User: A leucine on a helix of Streptomyces thioredoxin lies amid the patch facing this nanobody. How do substitutions in the binder change the fit?

Target: MSDSTPATPVVLDVWCELQCPDCHQALTDVHALRAKYGDRLDVRLRHFPLEKHKHAYAAAQAAEEAAAQGQDWPYIEAVLARTADLARTGEPLLVEVARELGLDAEEMDTALIDGRHMLIVDADQAEGKAIGVTGTPTYVIGDERLDGGKSQDGLRERIEEITDRLLAERG

Starting nanobody: QLQLVESGGGLVQAGGSMRLSCAASGTSILYVVGWHRQAPGKQRELVAKIGEDTATYDDSVKGRFTISRDNTKNTVYLQMNSLKVEDTAVYYCAAVSPRNNREVYWGQGTQVTVSS

Folding the sequences together gives this model.
């Protein structure tokens, strides 16, 4: 058996929404995990807009538009750095962040109006509910779901343990 | 390869009713499905969407339109009642695949024309 091909990365799904301050705090762990594992770990944002956060649904759509324009994580991080501003301002902030990053801000504004990304956001949210996600951030890796909505000692270390095990099983 | 085919459009007088159908082939189930419309000179907009058991409607159609699904026929319906001239548009079915929720699939559209 020829197994010299590159291994498939371990997937870490992070169920988030962009008005959530805890999701902003989670970026520290996301950055550390991406730096440690590089291409061996694929960290993916999965949409889970909370009803209590008025602009989370629009922000999820904006993240999808930013991804369609070639920038997913830079957009996500820029919006998360400004959750209080998002709460006050709403969609104008989402368009302004796109402009600041050099994205097509007029297309961003159109995408928030025409609903082109709504079904993707809804599909993520439905999947999250089906697997037991109830808050953000929630981490899913392999068979494990880890609640990160409160600060929990050892959360990153647990994710690393699971990642290392899954990588070893492939190797 | 998911394919969506809309049908049921046509000409109808204001106050009338019409039922649109969206038949899916190439996969066994649709995860989230929606109807969008685009009136002449306007941007496309969501009309209604349905997941497993929750339907959502644009305010302009709430109380007049009903979205429903029949999973045994892999088909989604839009029942449109009390039609107004403002409802004139091309209606598009859209869906997300259960296995790849990064892609939205669109039908070719069906014209609905509401005359006064």
């Amino acid at each position: 058996m020829s197994d010299s091909t590159p291994a498939t990365p371990v997937v870490l799904d992070v169920w988030c929404e962009l008005q959530c301050p805890d999701c902003h705090q989670a970026l520290t762990d996301v950055h550390a995990l991406r730096a440690k594992y590089g291409d061996r770990l694929d960290v993916r944002l999965r949409h889970f807009p909370l009803e209590k956060h008025k602009h989370a649904y629009a922000a999820a759509q904006a993240a999808e538009e930013a991804a369609a324009q070639g920038q997913d994580w830079p957009y996500i991080e820029a919006v998360l750095a400004r959750t209080a501003d998002l709460a006050r301002t709403g969609e104008p902030l989402l368009v302004e962040v796109a402009r600041e990053l050099g994205l097509d801000a007029e297309e961003m504004d159109t995408a928030l109006i025409d609903g082109r990304h709504m079904l993707i956001v809804d599909a993520d949210q439905a999947e999250g509910k089906a697997i037991g996600v109830t808050g953000t951030p929630t981490y899913v890796i392999g068979d494990e779901r880890l609640d990160g909505g409160k600060s929990q000692d050892g959360l990153r270390e647990r994710i690393e343990e699971i990642t290392d095990r899954l990588l070893a099983e492939r190797g | 390869q998911l394919q969506l085919v809309e049908s049921g459009g046509g000409l109808v007088q204001a106050g009338g009713s019409m039922r649109l159908s969206c038949a899916a082939s190439g996969t066994s189930i649709l995860y989230v499905v929606g109807w969008h419309r685009q009136a002449p000179g306007k941007q496309r907009e969501l009309v209604a969407k349905i997941g497993e058991d929750t339907a959502t409607y644009d305010d302009s159609v709430k109380g007049r339109f009903t979205i429903s699904r029949d999973n045994t026929k892999n088909t989604v319906y839009l029942q449109m009642n009390s039609l107004k001239v403002e409802d004139t548009a091309v209606y598009y079915c859209a869906a997300v695949s259960p296995r790849n929720n990064r892609e939205v699939y669109w039908g070719q559209g069906t014209q609905v024309t509401v005359s006064s």

Model: That leucine, target L119, meets binder V32, K49 and V96, numbering sequentially along each chain. All structures and binding outcomes here are computed rather than measured. Each trial builds on, and is compared with, the current lead.

User: What does E103Q in CDR3 do?

Model: Predicted binding is improved. The glutamate has no lasting contact, whereas glutamine grazes target I120, and binder H36 gains a hydrogen bond to the target's G115 backbone. Removing a negative charge may suit this acidic surface. E103Q is kept.

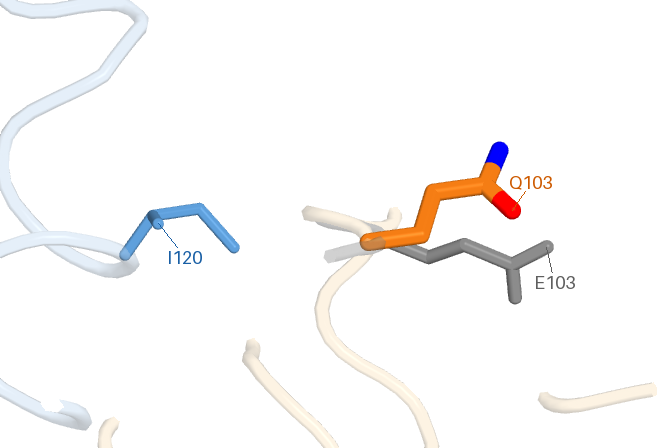
E103Q near target I120, with the old side chain gray, the new one orange and target residues blue. Only one of the repeated predictions is pictured each time, with dashes for its possible hydrogen bonds; a bond that most other predictions lack is treated as absent in the text.

User: And Y31F in CDR1?

Model: It is a better predicted binder and becomes the current lead. Tyrosine rests on target A123 and hydrogen-bonds to the E127 backbone. Phenylalanine gives up that bond but meets both A123 and A126, whose methyl groups plausibly suit a nonpolar ring.

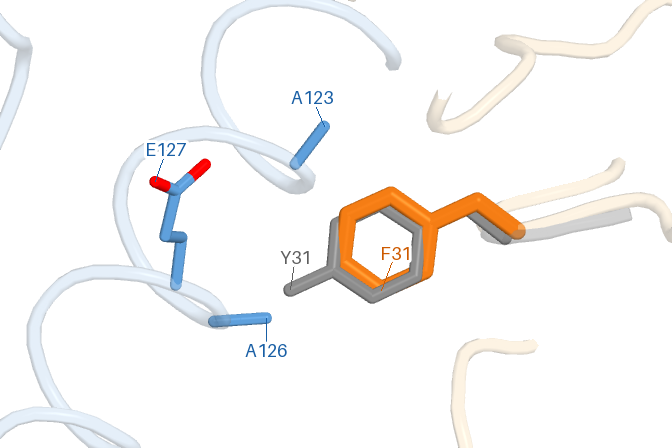
Y31F with target A123, A126 and E127.

User: What about F31Q+K49Y?

Model: The pair is computed to be strongly unfavorable, with no reliable placement on the target. It removes the ring at 31 and a CDR2 lysine that hydrogen-bonds to target Y57, lies against L119 and forms a salt bridge with D122. Either loss could be responsible.

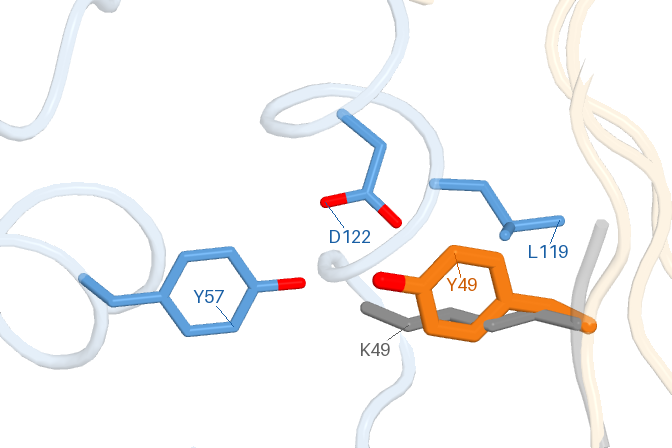
K49Y laid onto the earlier pose, with target Y57, L119 and D122.

User: How does I29G+V96T fare?

Model: This variant is expected to be a stronger binder, and both substitutions carry forward. CDR1 position 29 makes no stable contact either way. In CDR3, valine touches target L119, I120 and A123, while threonine keeps only L119, which binder V104 now also reaches. These contacts do not clearly explain the gain or show which substitution supplies it.

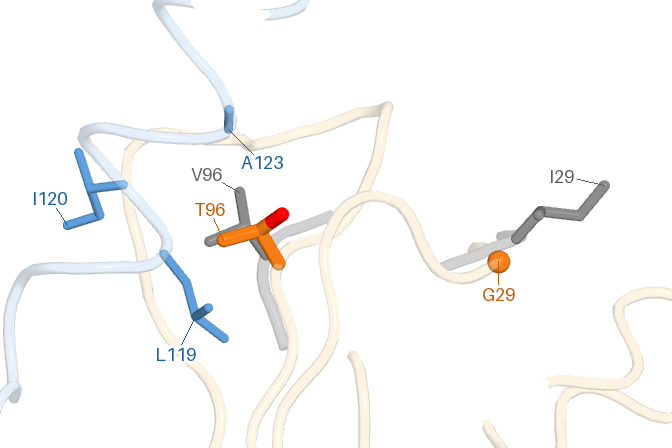
I29G+V96T with target L119, I120 and A123.

User: What happens with R102N in CDR3?

Model: Predicted binding is essentially unchanged, so arginine stays. It forms salt bridges with target E64 and D124 but sits near the positive R46, while asparagine merely brushes I120. Lost attraction and relieved repulsion may roughly cancel.

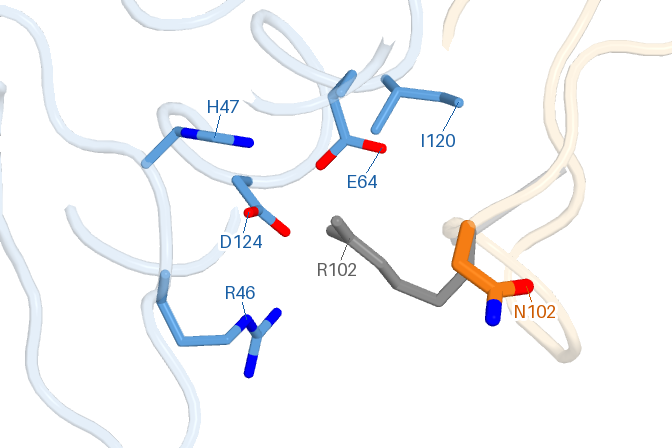
R102N with target R46, E64, I120 and D124.

User: And K49H?

Model: It is far less likely to bind, by the model, and has no convincing docked arrangement. Histidine is shorter than lysine and mostly neutral, so it probably cannot maintain the links to target D122 and Y57.

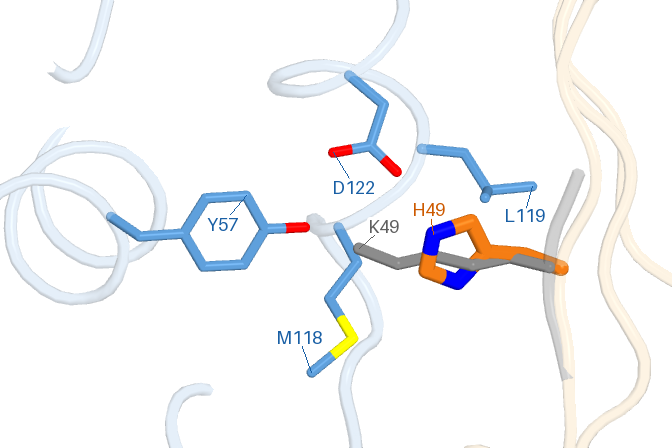
K49H laid onto the earlier pose, with target Y57 and D122.

User: What does G34L in CDR1 do?

Model: Predicted binding is sharply reduced. Glycine only skims target L119, and with leucine the complex becomes uncertain. A side chain that branches near the backbone may be hard to accommodate here.

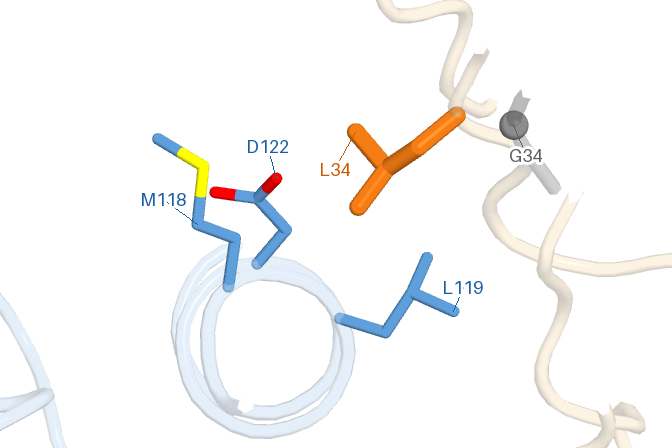
G34L with target M118, L119 and D122.

User: How about A94L+R102Y, both in CDR3?

Model: This is a much poorer predicted binder, with no dependable pose. Leucine adds bulk where alanine lightly touches target L119, and tyrosine removes the charge that pairs with target E64 and D124. Their effects cannot be separated, though the tolerance of R102N casts suspicion on position 94.

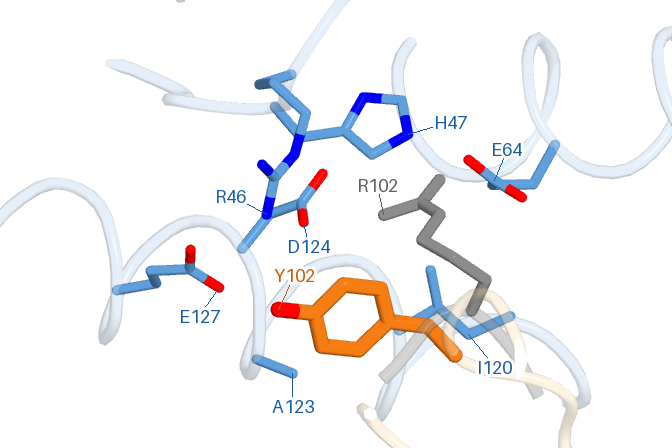
R102Y laid onto the earlier pose, with target R46, E64 and D124.

User: And A94F alone?

Model: It is computed to be highly unfavorable. Alanine's light touch on target L119 gives way to an uncertain complex, suggesting that there is room for a methyl group but not an aromatic ring.

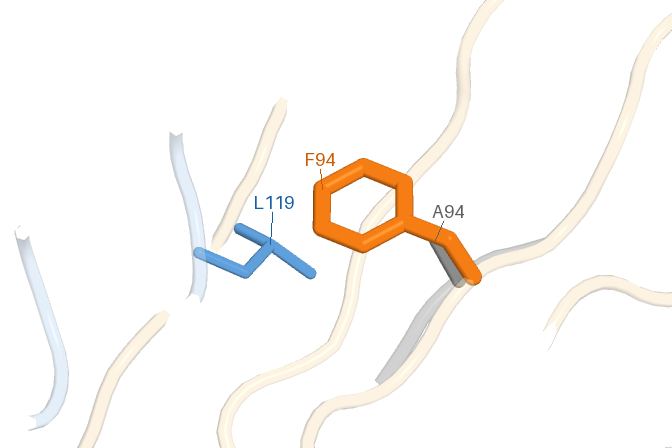
A94F laid onto the earlier pose, with target L119.

User: What comes of K49G?

Model: The variant is expected to be a far weaker binder and cannot be placed reliably. Glycine offers neither a hydrocarbon stem for target L119 nor a charged tip for D122 and Y57, which likely accounts for the drop.

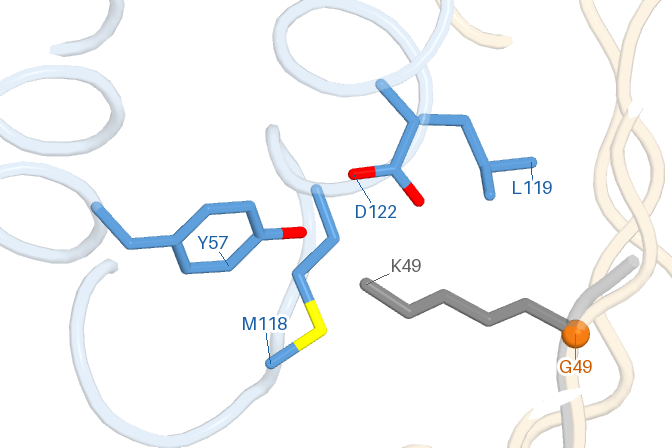
K49G laid onto the earlier pose, with target Y57, L119 and D122.

User: And K49N?

Model: Predicted binding is greatly reduced, again without a settled pose. Asparagine can form hydrogen bonds, but it is short and neutral. Polarity alone seems insufficient to replace lysine between target Y57 and D122.

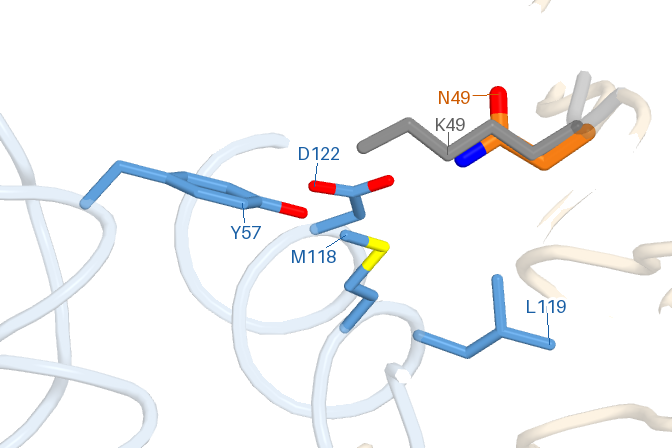
K49N laid onto the earlier pose, with target Y57 and D122.

User: What about G34V+K49R?

Model: By the model, this variant is much less likely to bind, and its placement is unclear. Arginine preserves the charge facing target D122 but has a broader tip, while valine adds a branch beside target L119. Either could disturb the fit, so arginine's own effect remains unknown.

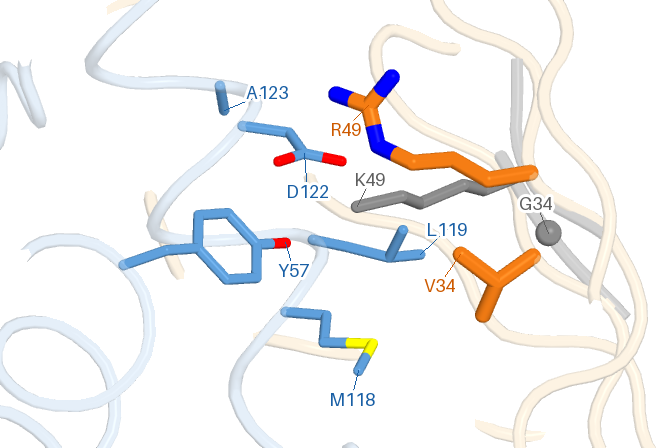
G34V+K49R laid onto the earlier pose, with target Y57, L119 and D122.

User: How does V32S in CDR1 fare?

Model: It is a poorer predicted binder. Valine nestles against target L119, D122 and A123. Serine keeps the L119 contact and hydrogen-bonds to the A123 backbone, but that bond apparently does not repay the lost packing.

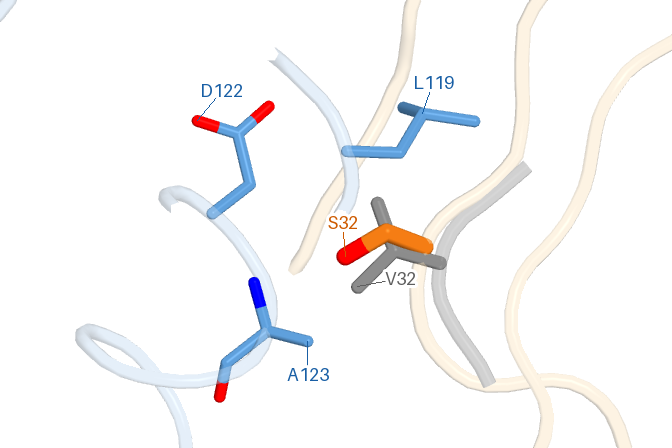
V32S with target L119, D122 and A123.

User: And R99A in CDR3?

Model: The substitution is computed to be about neutral and is not kept. Neither side chain consistently reaches the target, which fits the lack of effect.

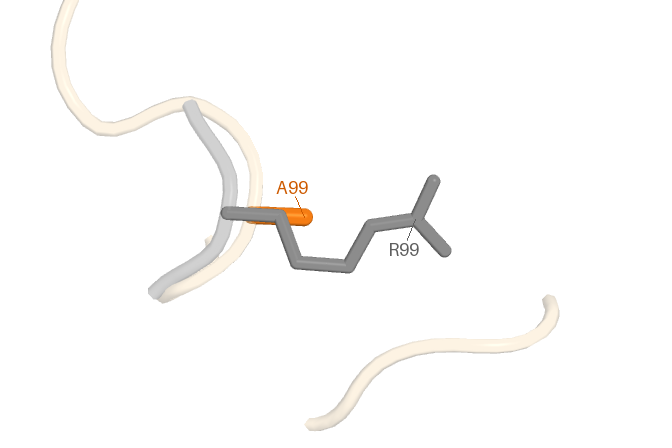
R99A, with no target residue close enough to draw.

User: What does N101P+Q103R do?

Model: It leaves predicted binding about unchanged, and the current lead stands. In CDR3, proline replaces a hydrogen bond to target E127 with packing, and arginine loses glutamine's faint touch on I120. Binder R44 gains a hydrogen bond to the target's D114 backbone, and binder R102 settles against target I120 and D124. Possibly offsetting this, target L119 loses packing from binder K49 and T96, as does target R116 from binder W106.

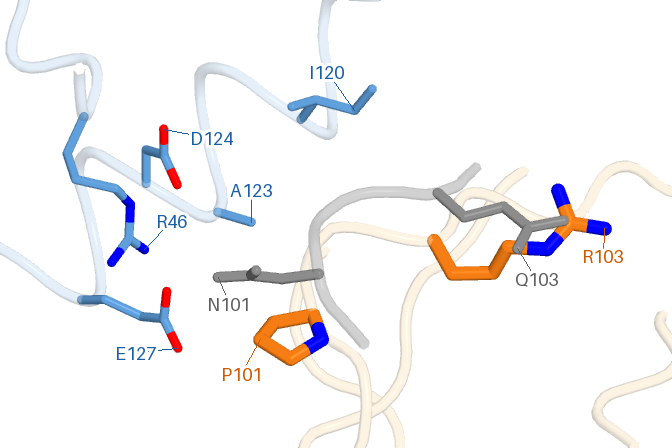
N101P+Q103R with target I120, D124 and E127.

User: And N101I?

Model: It is expected to bind about as well and is not adopted. Isoleucine trades the hydrogen bond to target E127 for packing against A123 and E127. Binder F31 and R102 gain packing while K49, T96 and W106 lose some, suggesting an even exchange.

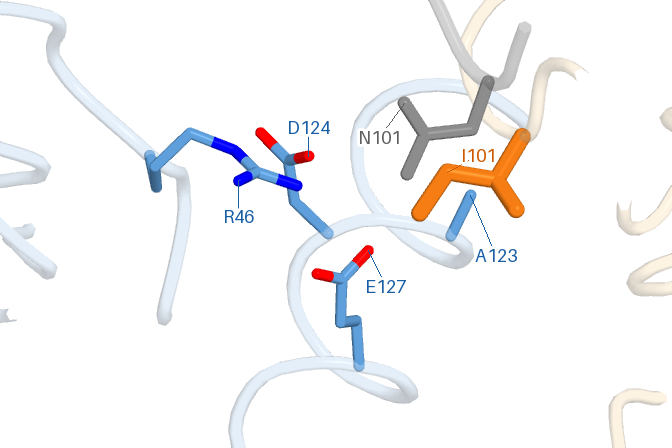
N101I with target A123 and E127.

User: What happens with G34E?

Model: Predicted binding is roughly unchanged, so glycine stays. Glutamate lies more fully against target L119, and the pose shifts. Binder F31 moves from target A123 to A126 and A130, and binder R99 gains a backbone hydrogen bond with target R44. Framework Q43 and L46 leave target I113 and M118. A longer, flexible side chain can apparently be accommodated by repositioning the nanobody.

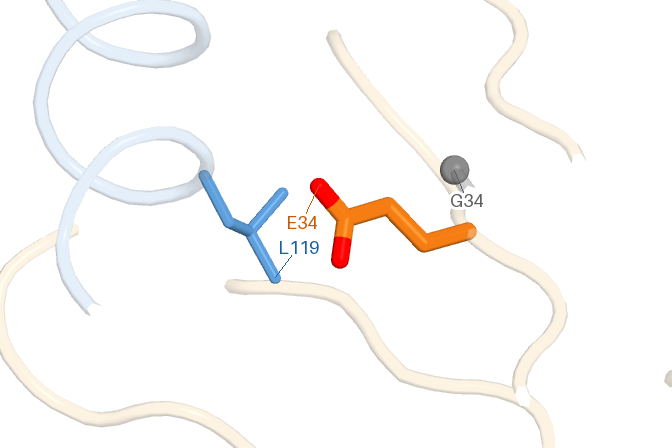
G34E with target L119.

User: And G34D+A95F?

Model: The pair is computed to be very unfavorable, leaving no trustworthy pose. Binder G34 and A95, in CDR3, both skim target L119. Aspartate's charge close to the backbone or phenylalanine's bulk could be at fault, but neither is tested alone.

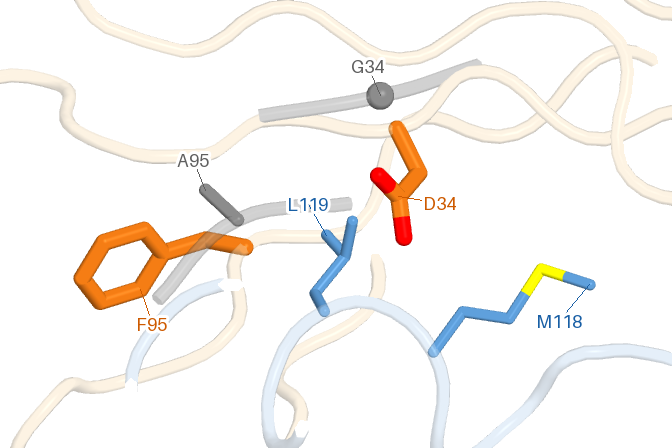
G34D+A95F laid onto the earlier pose, with target M118 and L119.

User: Which design ranks highest, and what does this target want?

Model: The best carries I29G+Y31F+V96T+E103Q. It is a far better predicted binder than the start, with a confidently modelled interface.

Its sequence: QLQLVESGGGLVQAGGSMRLSCAASGTSGLFVVGWHRQAPGKQRELVAKIGEDTATYDDSVKGRFTISRDNTKNTVYLQMNSLKVEDTAVYYCAATSPRNNRQVYWGQGTQVTVSS

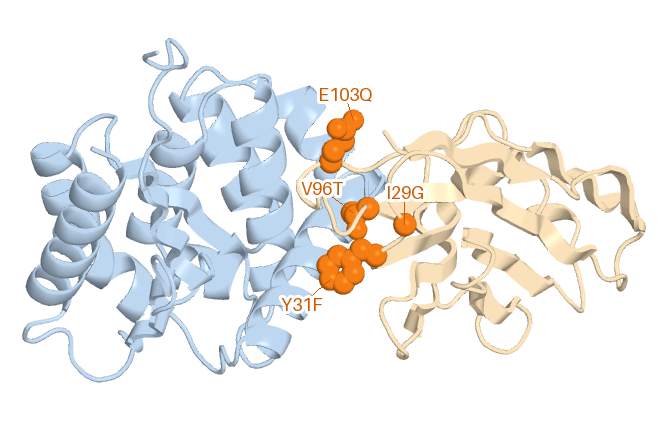
The whole final complex, with the target pale blue, the binder pale orange and side chains that differ from the start as orange spheres.

The predictions favor close packing along the target helix bearing L119, together with a lysine at binder position 49 to engage target D122 and Y57. Nonpolar F31 and V32 in the binder cover target A123, while binder V32, T96 and V104 gather around target L119. Framework H36, Q43, L46 and W106 extend the interface over the target stretch from I113 to M118. Binder positions 99, 101 and 102 each tolerate a change, and glutamine is preferred to glutamate at 103.

They disfavor replacing the binder's K49 with a shorter or neutral side chain, reducing V32 to serine, or adding bulk at A94. At binder position 34, glycine or glutamate is acceptable, but leucine is best avoided.